# Side-chain replacements in a nanobody against CME64_12610

The target was the UPF0235 protein CME64_12610 from a Halobacteriovoraceae bacterium.

Target sequence: MAEEDWYSPIGENEVVIHLKVIPGASKNEVVGPYDGMLKVKLCAPPVDGKANKELIKYLSKITHSSRGDFKILSGLKSKTKKIQCRSSVVPFISDCFA

Starting nanobody, numbered sequentially rather than by an antibody scheme: QVQLVESGGGLVQPRGSLRLSCAASGFTISTYFMSWYRQAPGKEREMVSTIGQSSSSTNYSDSVKGRFTISRDNAKNTVYLHMNSLKPEDTAVYYCNAFNNRRMPWGQGTQVTVSS

Backbone model:
């Protein structure tokens, strides 16, 4: 589905990932594209700090990256988040919902 | 019409090296993420490396990091995987693939066999 991308390029080597986070799930899971965002379920309570930490941990694991490779640009206290990272993580994330 | 053709596989001794090539036809790779995958017998296909539209935007799975290097040559419409320090665990059929917001069809792959 090419109607909306769940990521946007910035600069030469980076992207902003547009996330919709569903906390309190039974397991971490990339669900897939939804309304121009990537829907992600997290096994974490809906407490902003814990959900954000679990999100970054999960993203770094599935992309074989370090947690410091991800920067939350917006949405620290929101289910809708923007995260800056290197563009090369995108295919690893896309494999989760292909 | 759209096709990806992998080549360069073969039989190699442990700690050896190989260079895989992936030639694309029917589309131009310049606007695509290009990735290498591998599939060992009885296992699911796994991504081992990817390169963004910029050649400096690369990533690797933990199992190949430091040993494999992905590169692209947009003028030749080709992607490469340089594999060093090969291990028996690297034995698999290797595939490349292209992604923008959908994946291109898979090629036939190229077999890499590292003797034990």
């Amino acid at each position: 589905m090419a109607e909306e991308d769940w990521y946007s390029p910035i600069g030469e080597n980076e992207v902003v990932i547009h996330l919709k986070v569903i906390p309190g799930a039974s397991k971490n899971e990339v669900v897939g594209p939804y309304d121009g965002m990537l829907k992600v379920k997290l096994c974490a309570p809906p407490v902003d700090g814990k959900a954000n930490k679990e999100l970054i941990k999960y993203l770094s694991k599935i992309t074989h990256s370090s947690r410091g490779d991800f920067k939350i640009l917006s949405g620290l206290k929101s289910k809708t988040k923007k995260i800056q990272c290197r563009s090369s993580v995108v295919p690893f994330i896309s494999d989760c919902f292909a | 019409q759209v096709q990806l053709v992998e080549s360069g596989g073969g039989l190699v001794q442990p700690r050896g090296s190989l260079r895989l090539s992936c030639a694309a036809s029917g589309f131009t790779i310049s606007t695509y993420f290009m990735s290498w995958y591998r599939q060992a017998p009885g296992k699911e296909r796994e991504m081992v490396s990817t390169i963004g539209q910029s050649s400096s935007s690369t990533n690797y799975s933990d199992s190949v990091k430091g040993r494999f290097t992905i590169s692209r040559d947009n003028a030749k419409n080709t992607v490469y995987l340089h594999m060093n320090s090969l291990k028996p665990e690297d034995t698999a059929v290797y595939y490349c693939n292209a992604f923008n917001n959908r994946r291109m069809p898979w090629g036939q792959g190229t077999q890499v066999t590292v003797s034990s």

All structures and binding effects here came from computation, not from experiment.

## CDR2 and CDR1

The first mutant, N59M in CDR2, was strongly disfavored by the calculation relative to the starting template. The binder's N59 had hydrogen-bonded to the backbone of target T63 and rested against target S88 and F92. Methionine lacks the amide that made that bond, a possible reason why no reliable complex emerged.

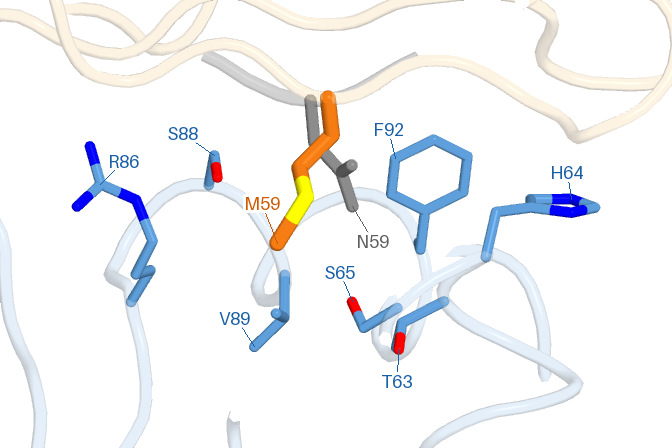
N59M near target T63, S88 and F92, with the old side chain gray, the new one orange and target residues blue. Only one of the repeated predictions is pictured each time, with dashes for its possible hydrogen bonds; some don't hold up in repeat predictions, and the text doesn't count them.

The calculation also heavily disfavored S54Y+T58L+R102I. In CDR2, S54 had hydrogen-bonded to target N13 and the T58 backbone to target S88, while R102 in CDR3 had no stable partner. The mutant could not be placed reliably, and no single replacement could be blamed.

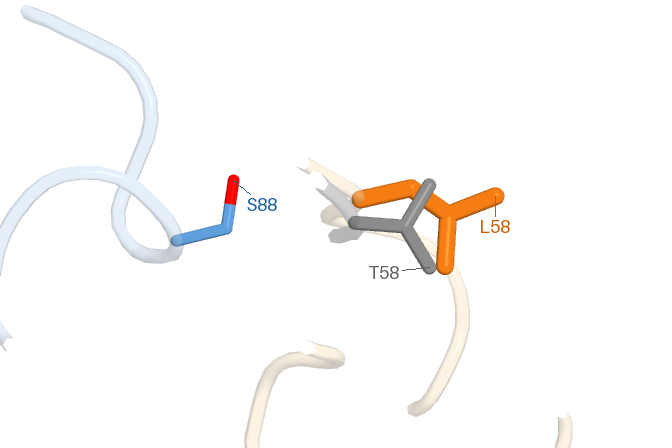
T58L beside target S88.

S30D, in CDR1, was neither favored nor disfavored. Neither side chain made lasting contact with the target. Nearby, target N13 lost its hydrogen bond to binder S54 and gained one, through its backbone, to binder S57. The template stayed the same.

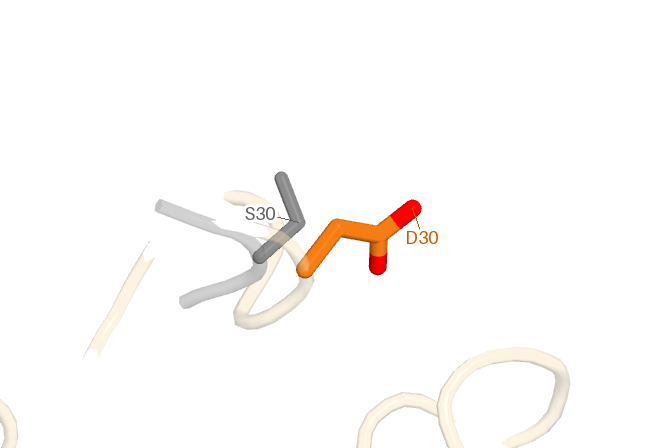
S30D, with no target residue close enough to draw.

F33Y was sharply disfavored. This CDR1 phenylalanine had lain against target Y7, S87, V90 and P91. Tyrosine adds only a hydroxyl, yet the binding mode became uncertain, suggesting that this largely nonpolar patch accommodated the extra polar group poorly.

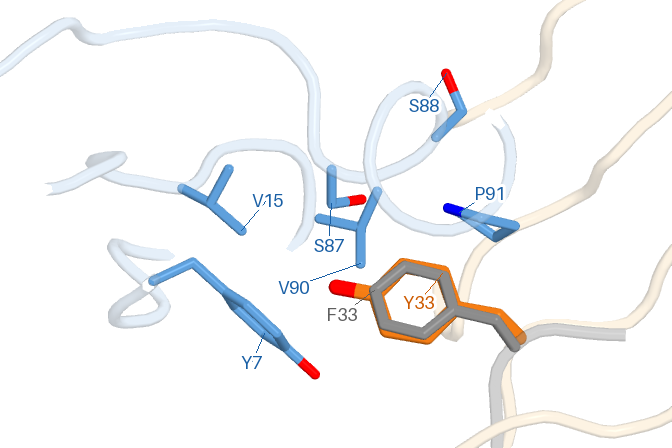
F33Y among target Y7, S87, V90 and P91.

The calculation strongly disfavored S57R. The CDR2 serine had touched target N13 and hydrogen-bonded to target S87 and the S88 backbone. Arginine gave no dependable complex, perhaps because it was too long for the site and brought positive charge near target R86.

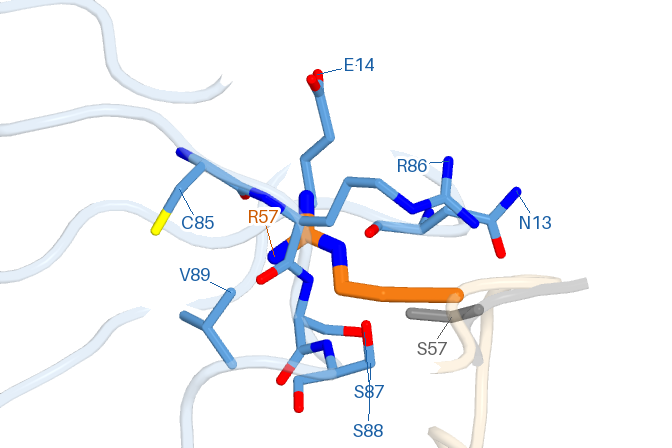
S57R, overlaid on the template's pose, near target N13, R86, S87 and S88.

F33V+N101H was likewise disfavored by a wide margin, with no trustworthy placement. Valine would cover less of the target's Y7, V90 and P91 patch than the ring had. However, N101 in CDR3 had touched target A2, so either replacement could have contributed.

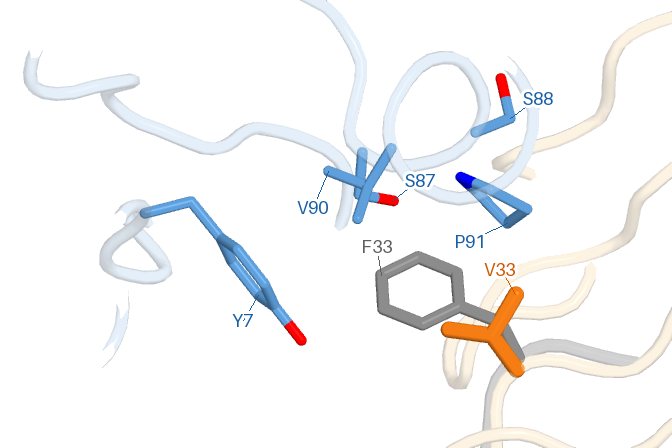
F33V, overlaid on the template's pose, near target Y7, V90 and P91.

For S57Y, the calculation was strongly unfavorable, and the docking was uncertain. Tyrosine keeps a hydroxyl but holds it much farther from the backbone, so it probably could not reproduce the serine's close bonds to target S87 and S88.

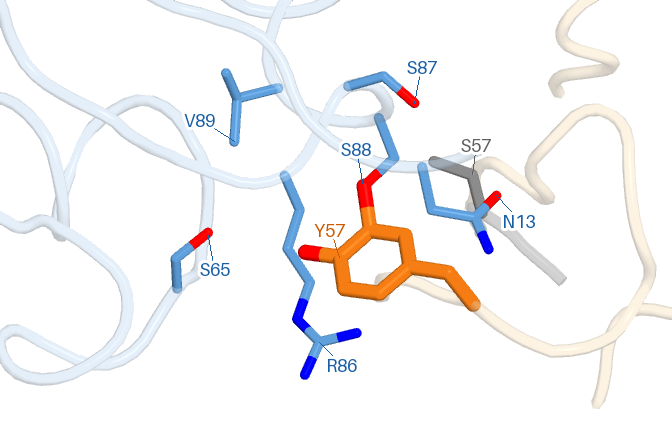
S57Y near target N13, S87 and S88.

## CDR3 and its partners in the other loops

S57Y+F99N was heavily disfavored as well and yielded no credible complex. The second replacement removed a CDR3 ring that had leaned on target S94. Because S57Y was already damaging alone, this mutant revealed little about position 99.

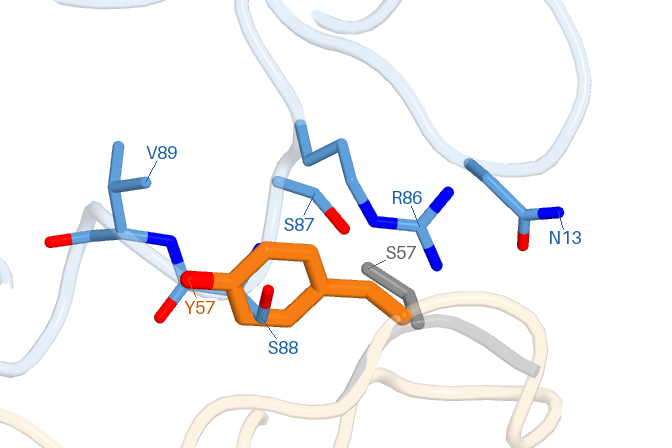
S57Y, overlaid on the template's pose, beside target R86, S87 and S88.

The CDR3 pair N101Y+R103I was strongly disfavored by the calculation. Binder N101 had touched target A2, and binder R103 had formed a salt bridge with target D95, which isoleucine cannot make. The placement became unreliable, though the pair did not establish that the bridge was responsible.

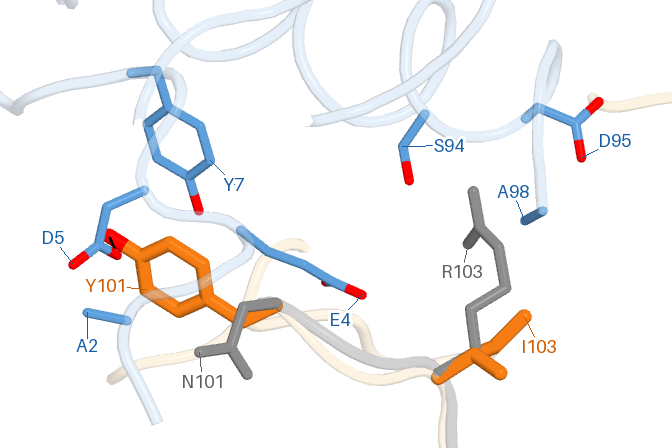
N101Y+R103I near target A2, Y7 and D95.

S56N left the calculated ranking essentially unchanged and was not kept. The CDR2 serine had hydrogen-bonded to target N13 and, through its backbone, to target R86. Asparagine only grazed both, so those bonds appeared dispensable.

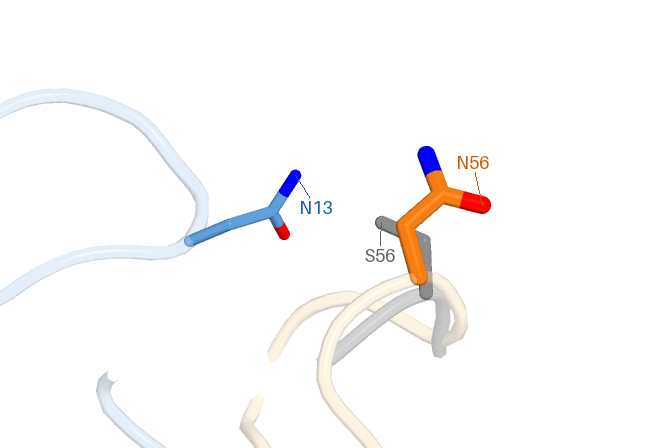
S56N beside target N13.

The calculation came down hard against T50F+N59L, finding no convincing binding mode. In CDR2, T50 had nestled against target S88, P91 and F92, where a phenyl ring might not fit. Leucine also removed the binder's side-chain bond to target T63, so the causes could not be separated.

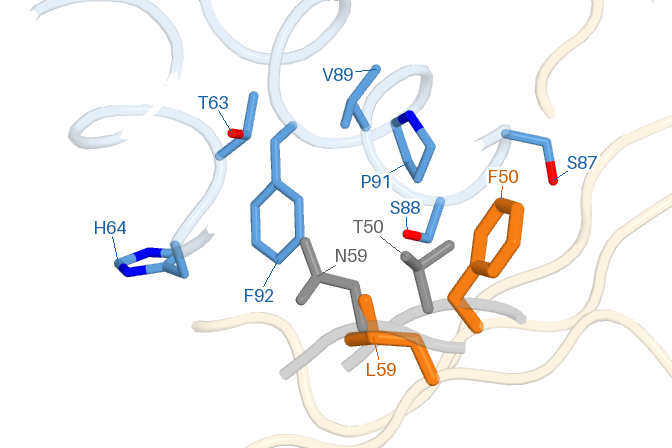
T50F+N59L near target T63, S88, P91 and F92.

F33H+Q53S was plainly disfavored. Histidine only brushed target S87 and gave up the phenylalanine's contacts with target Y7, V90 and P91. Binder N59 also stopped packing against target S88, as did binder D62 against target H64. Position 53 in CDR2 had no stable contact either way, making the more polar ring the likelier cause.

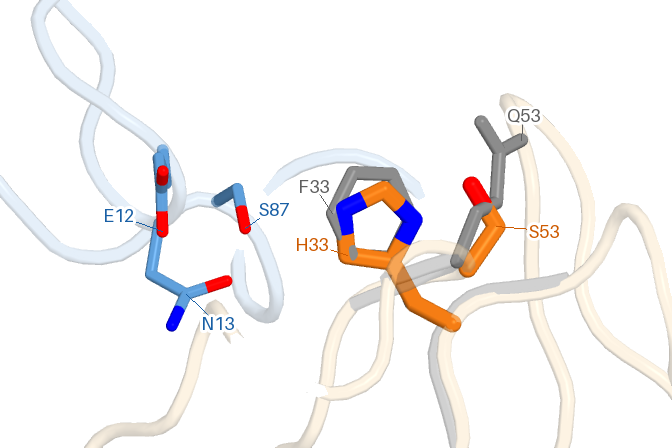
F33H+Q53S near target E12, N13 and S87, with the template overlaid on the mutant's pose.

T50S+N101Y+R103I came out about level with the template and was not adopted. Binder S50 stayed against target P91 and F92 and hydrogen-bonded to the target's S88 backbone, while binder S57 gained a bond to that residue. In CDR3, Y101 skimmed target D5 and Y7, and I103 had no lasting partner. Adding T50S had thus offset the heavily disfavored CDR3 pair, possibly through better bonding around target S88, and the salt bridge to target D95 was not essential here.

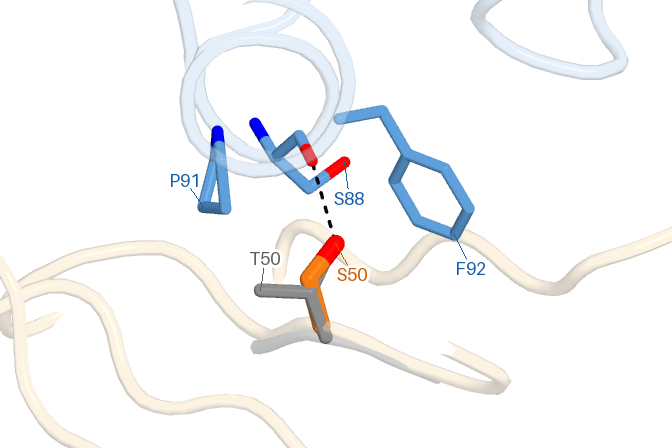
T50S against target S88, P91 and F92.

## The surface around target S88

G52A was strongly favored by the calculation and became the template. The CDR2 glycine had lightly touched target S87; alanine lightly touched both S87 and S88, and binder S57 gained a hydrogen bond to target S88. Such small contact changes hardly explained so large an effect. The methyl group may have filled a little space or steadied the loop by restricting its backbone.

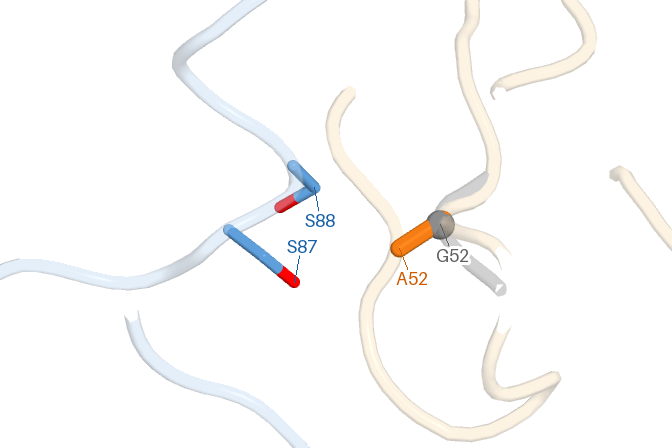
G52A beside target S87 and S88.

On the G52A template, N59F+F99Y was neither favored nor disfavored, and was set aside. Binder F59 still packed against target S88 and F92 but lost the hydrogen bonds that asparagine made here to target T63 and R86. Binder Y99 kept its contact with target S94, reached V90 and hydrogen-bonded to W6. Binder N100 and R103 gained bonds to target Y7 and S94, respectively, while binder S54 and S57 lost bonds to target N13 and the S88 backbone. Gains in CDR3 may have balanced losses in CDR2.

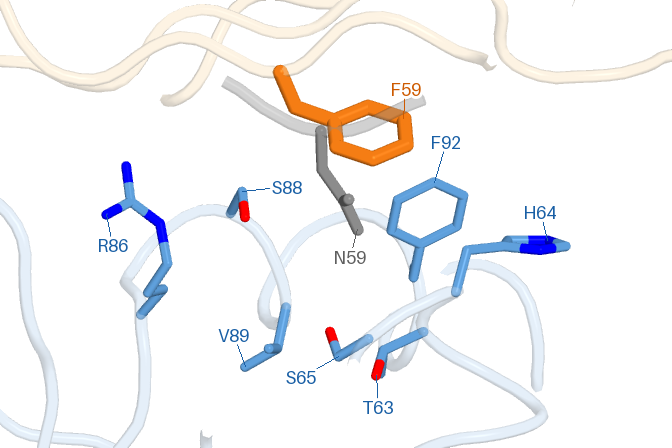
N59F near target T63, R86, S88 and F92.

The calculation clearly favored N59S+N100D, which became the next template. Binder S59 lost the bond to target T63 but hydrogen-bonded to target R86 and S88, while still packing against S88 and F92. In CDR3, N100 had bonded through its backbone to target Y7, whereas D100 had no persistent contact. Neither replacement was tested alone, so the credit belonged to the pair.

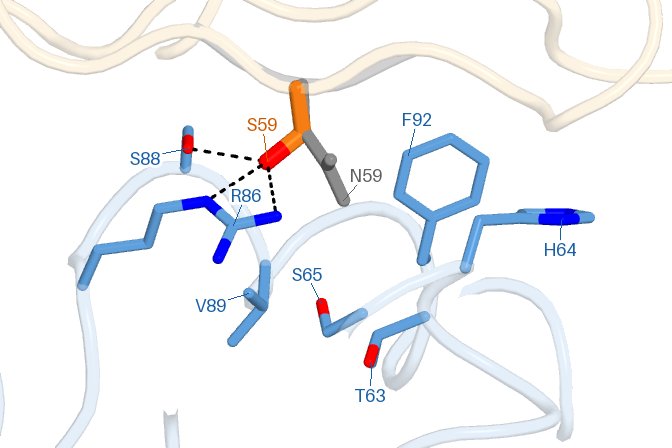
N59S near target R86, S88 and F92.

S59I was strongly disfavored against this template, and no reliable complex was found. Isoleucine could not make the serine's hydrogen bonds to target R86 and S88. Since phenylalanine had been tolerated here alongside F99Y, lost polarity was probably only part of the story, and the branched shape may have mattered too.

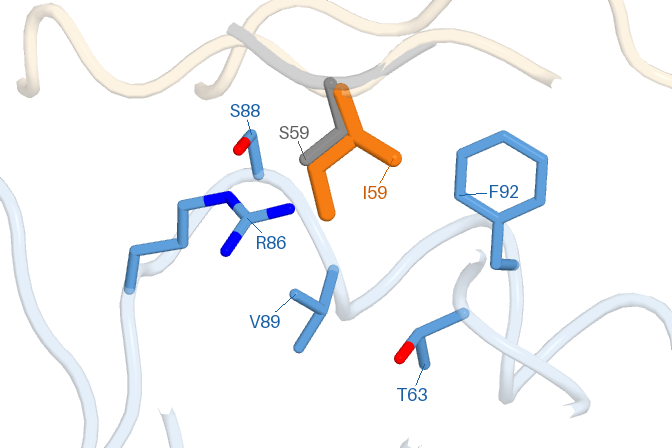
S59I, overlaid on the template's pose, near target R86, S88 and F92.

F33I+S57D+S59N was clearly favored by the calculation and was kept. Binder D57 formed a salt bridge with target R86, hydrogen-bonded to the target's S87 and S88 backbone and the S88 side chain, and still touched target N13. Restoring binder N59 recovered the bond to target T63.

Binder I33 retained target S87 and P91 but let go of Y7 and V90, while binder F99 picked up target Y7. Binder T50 now bonded to the target's S88 backbone, and at target D95 the framework's M47 made contact as its Y37 lost it. The new charge pair was a plausible source of the gain, but none of the replacements was isolated.

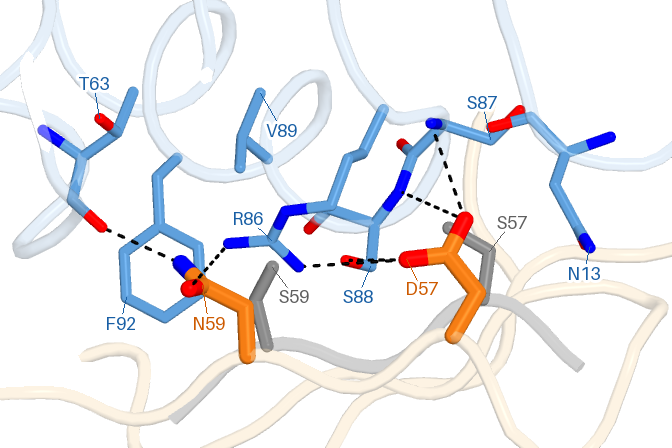
S57D and S59N near target N13, T63, R86, S87 and S88.

## The whole interface

That last mutant was the best overall, carrying F33I+G52A+S57D+N100D relative to the start. It was very strongly favored over the starting nanobody, and its predicted interface was confident.

Final sequence: QVQLVESGGGLVQPRGSLRLSCAASGFTISTYIMSWYRQAPGKEREMVSTIAQSSSDTNYSDSVKGRFTISRDNAKNTVYLHMNSLKPEDTAVYYCNAFDNRRMPWGQGTQVTVSS

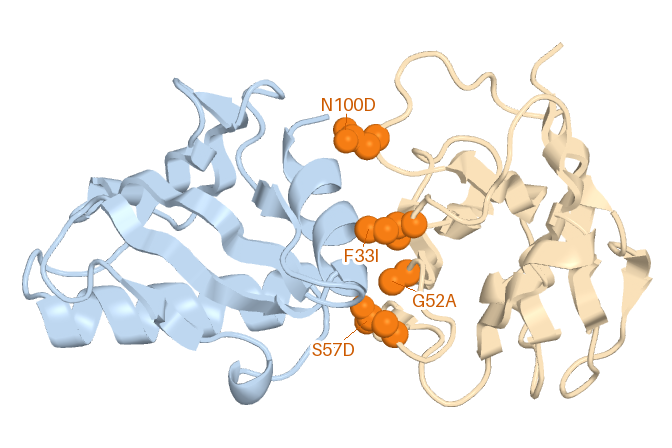
The final complex, with the target pale blue, the binder pale orange and side chains that differ from the start as orange spheres.

The predictions favored compact CDR2 side chains around target R86, S87 and S88. They supported alanine at binder position 52, the only replacement favored on its own, and a short polar residue at 57, where aspartate could pair with target R86. Position 59 did best with asparagine or serine, and 50 was suited to threonine or serine.

Against the target's helical surface around V90, P91 and F92, the favored designs used nonpolar side chains: phenylalanine or isoleucine at binder position 33, methionine at 47 and phenylalanine at 99. Framework residues S61, D62 and K65 held target H64, although they were never varied.

The calculations argued against arginine or tyrosine at binder position 57, tyrosine and probably histidine at 33, and methionine or isoleucine at 59. Leucine at 59 and valine at 33 were disfavored too, but were only tried in combinations. Binder positions 30 and 56 tolerated the replacements tried, with no predicted benefit.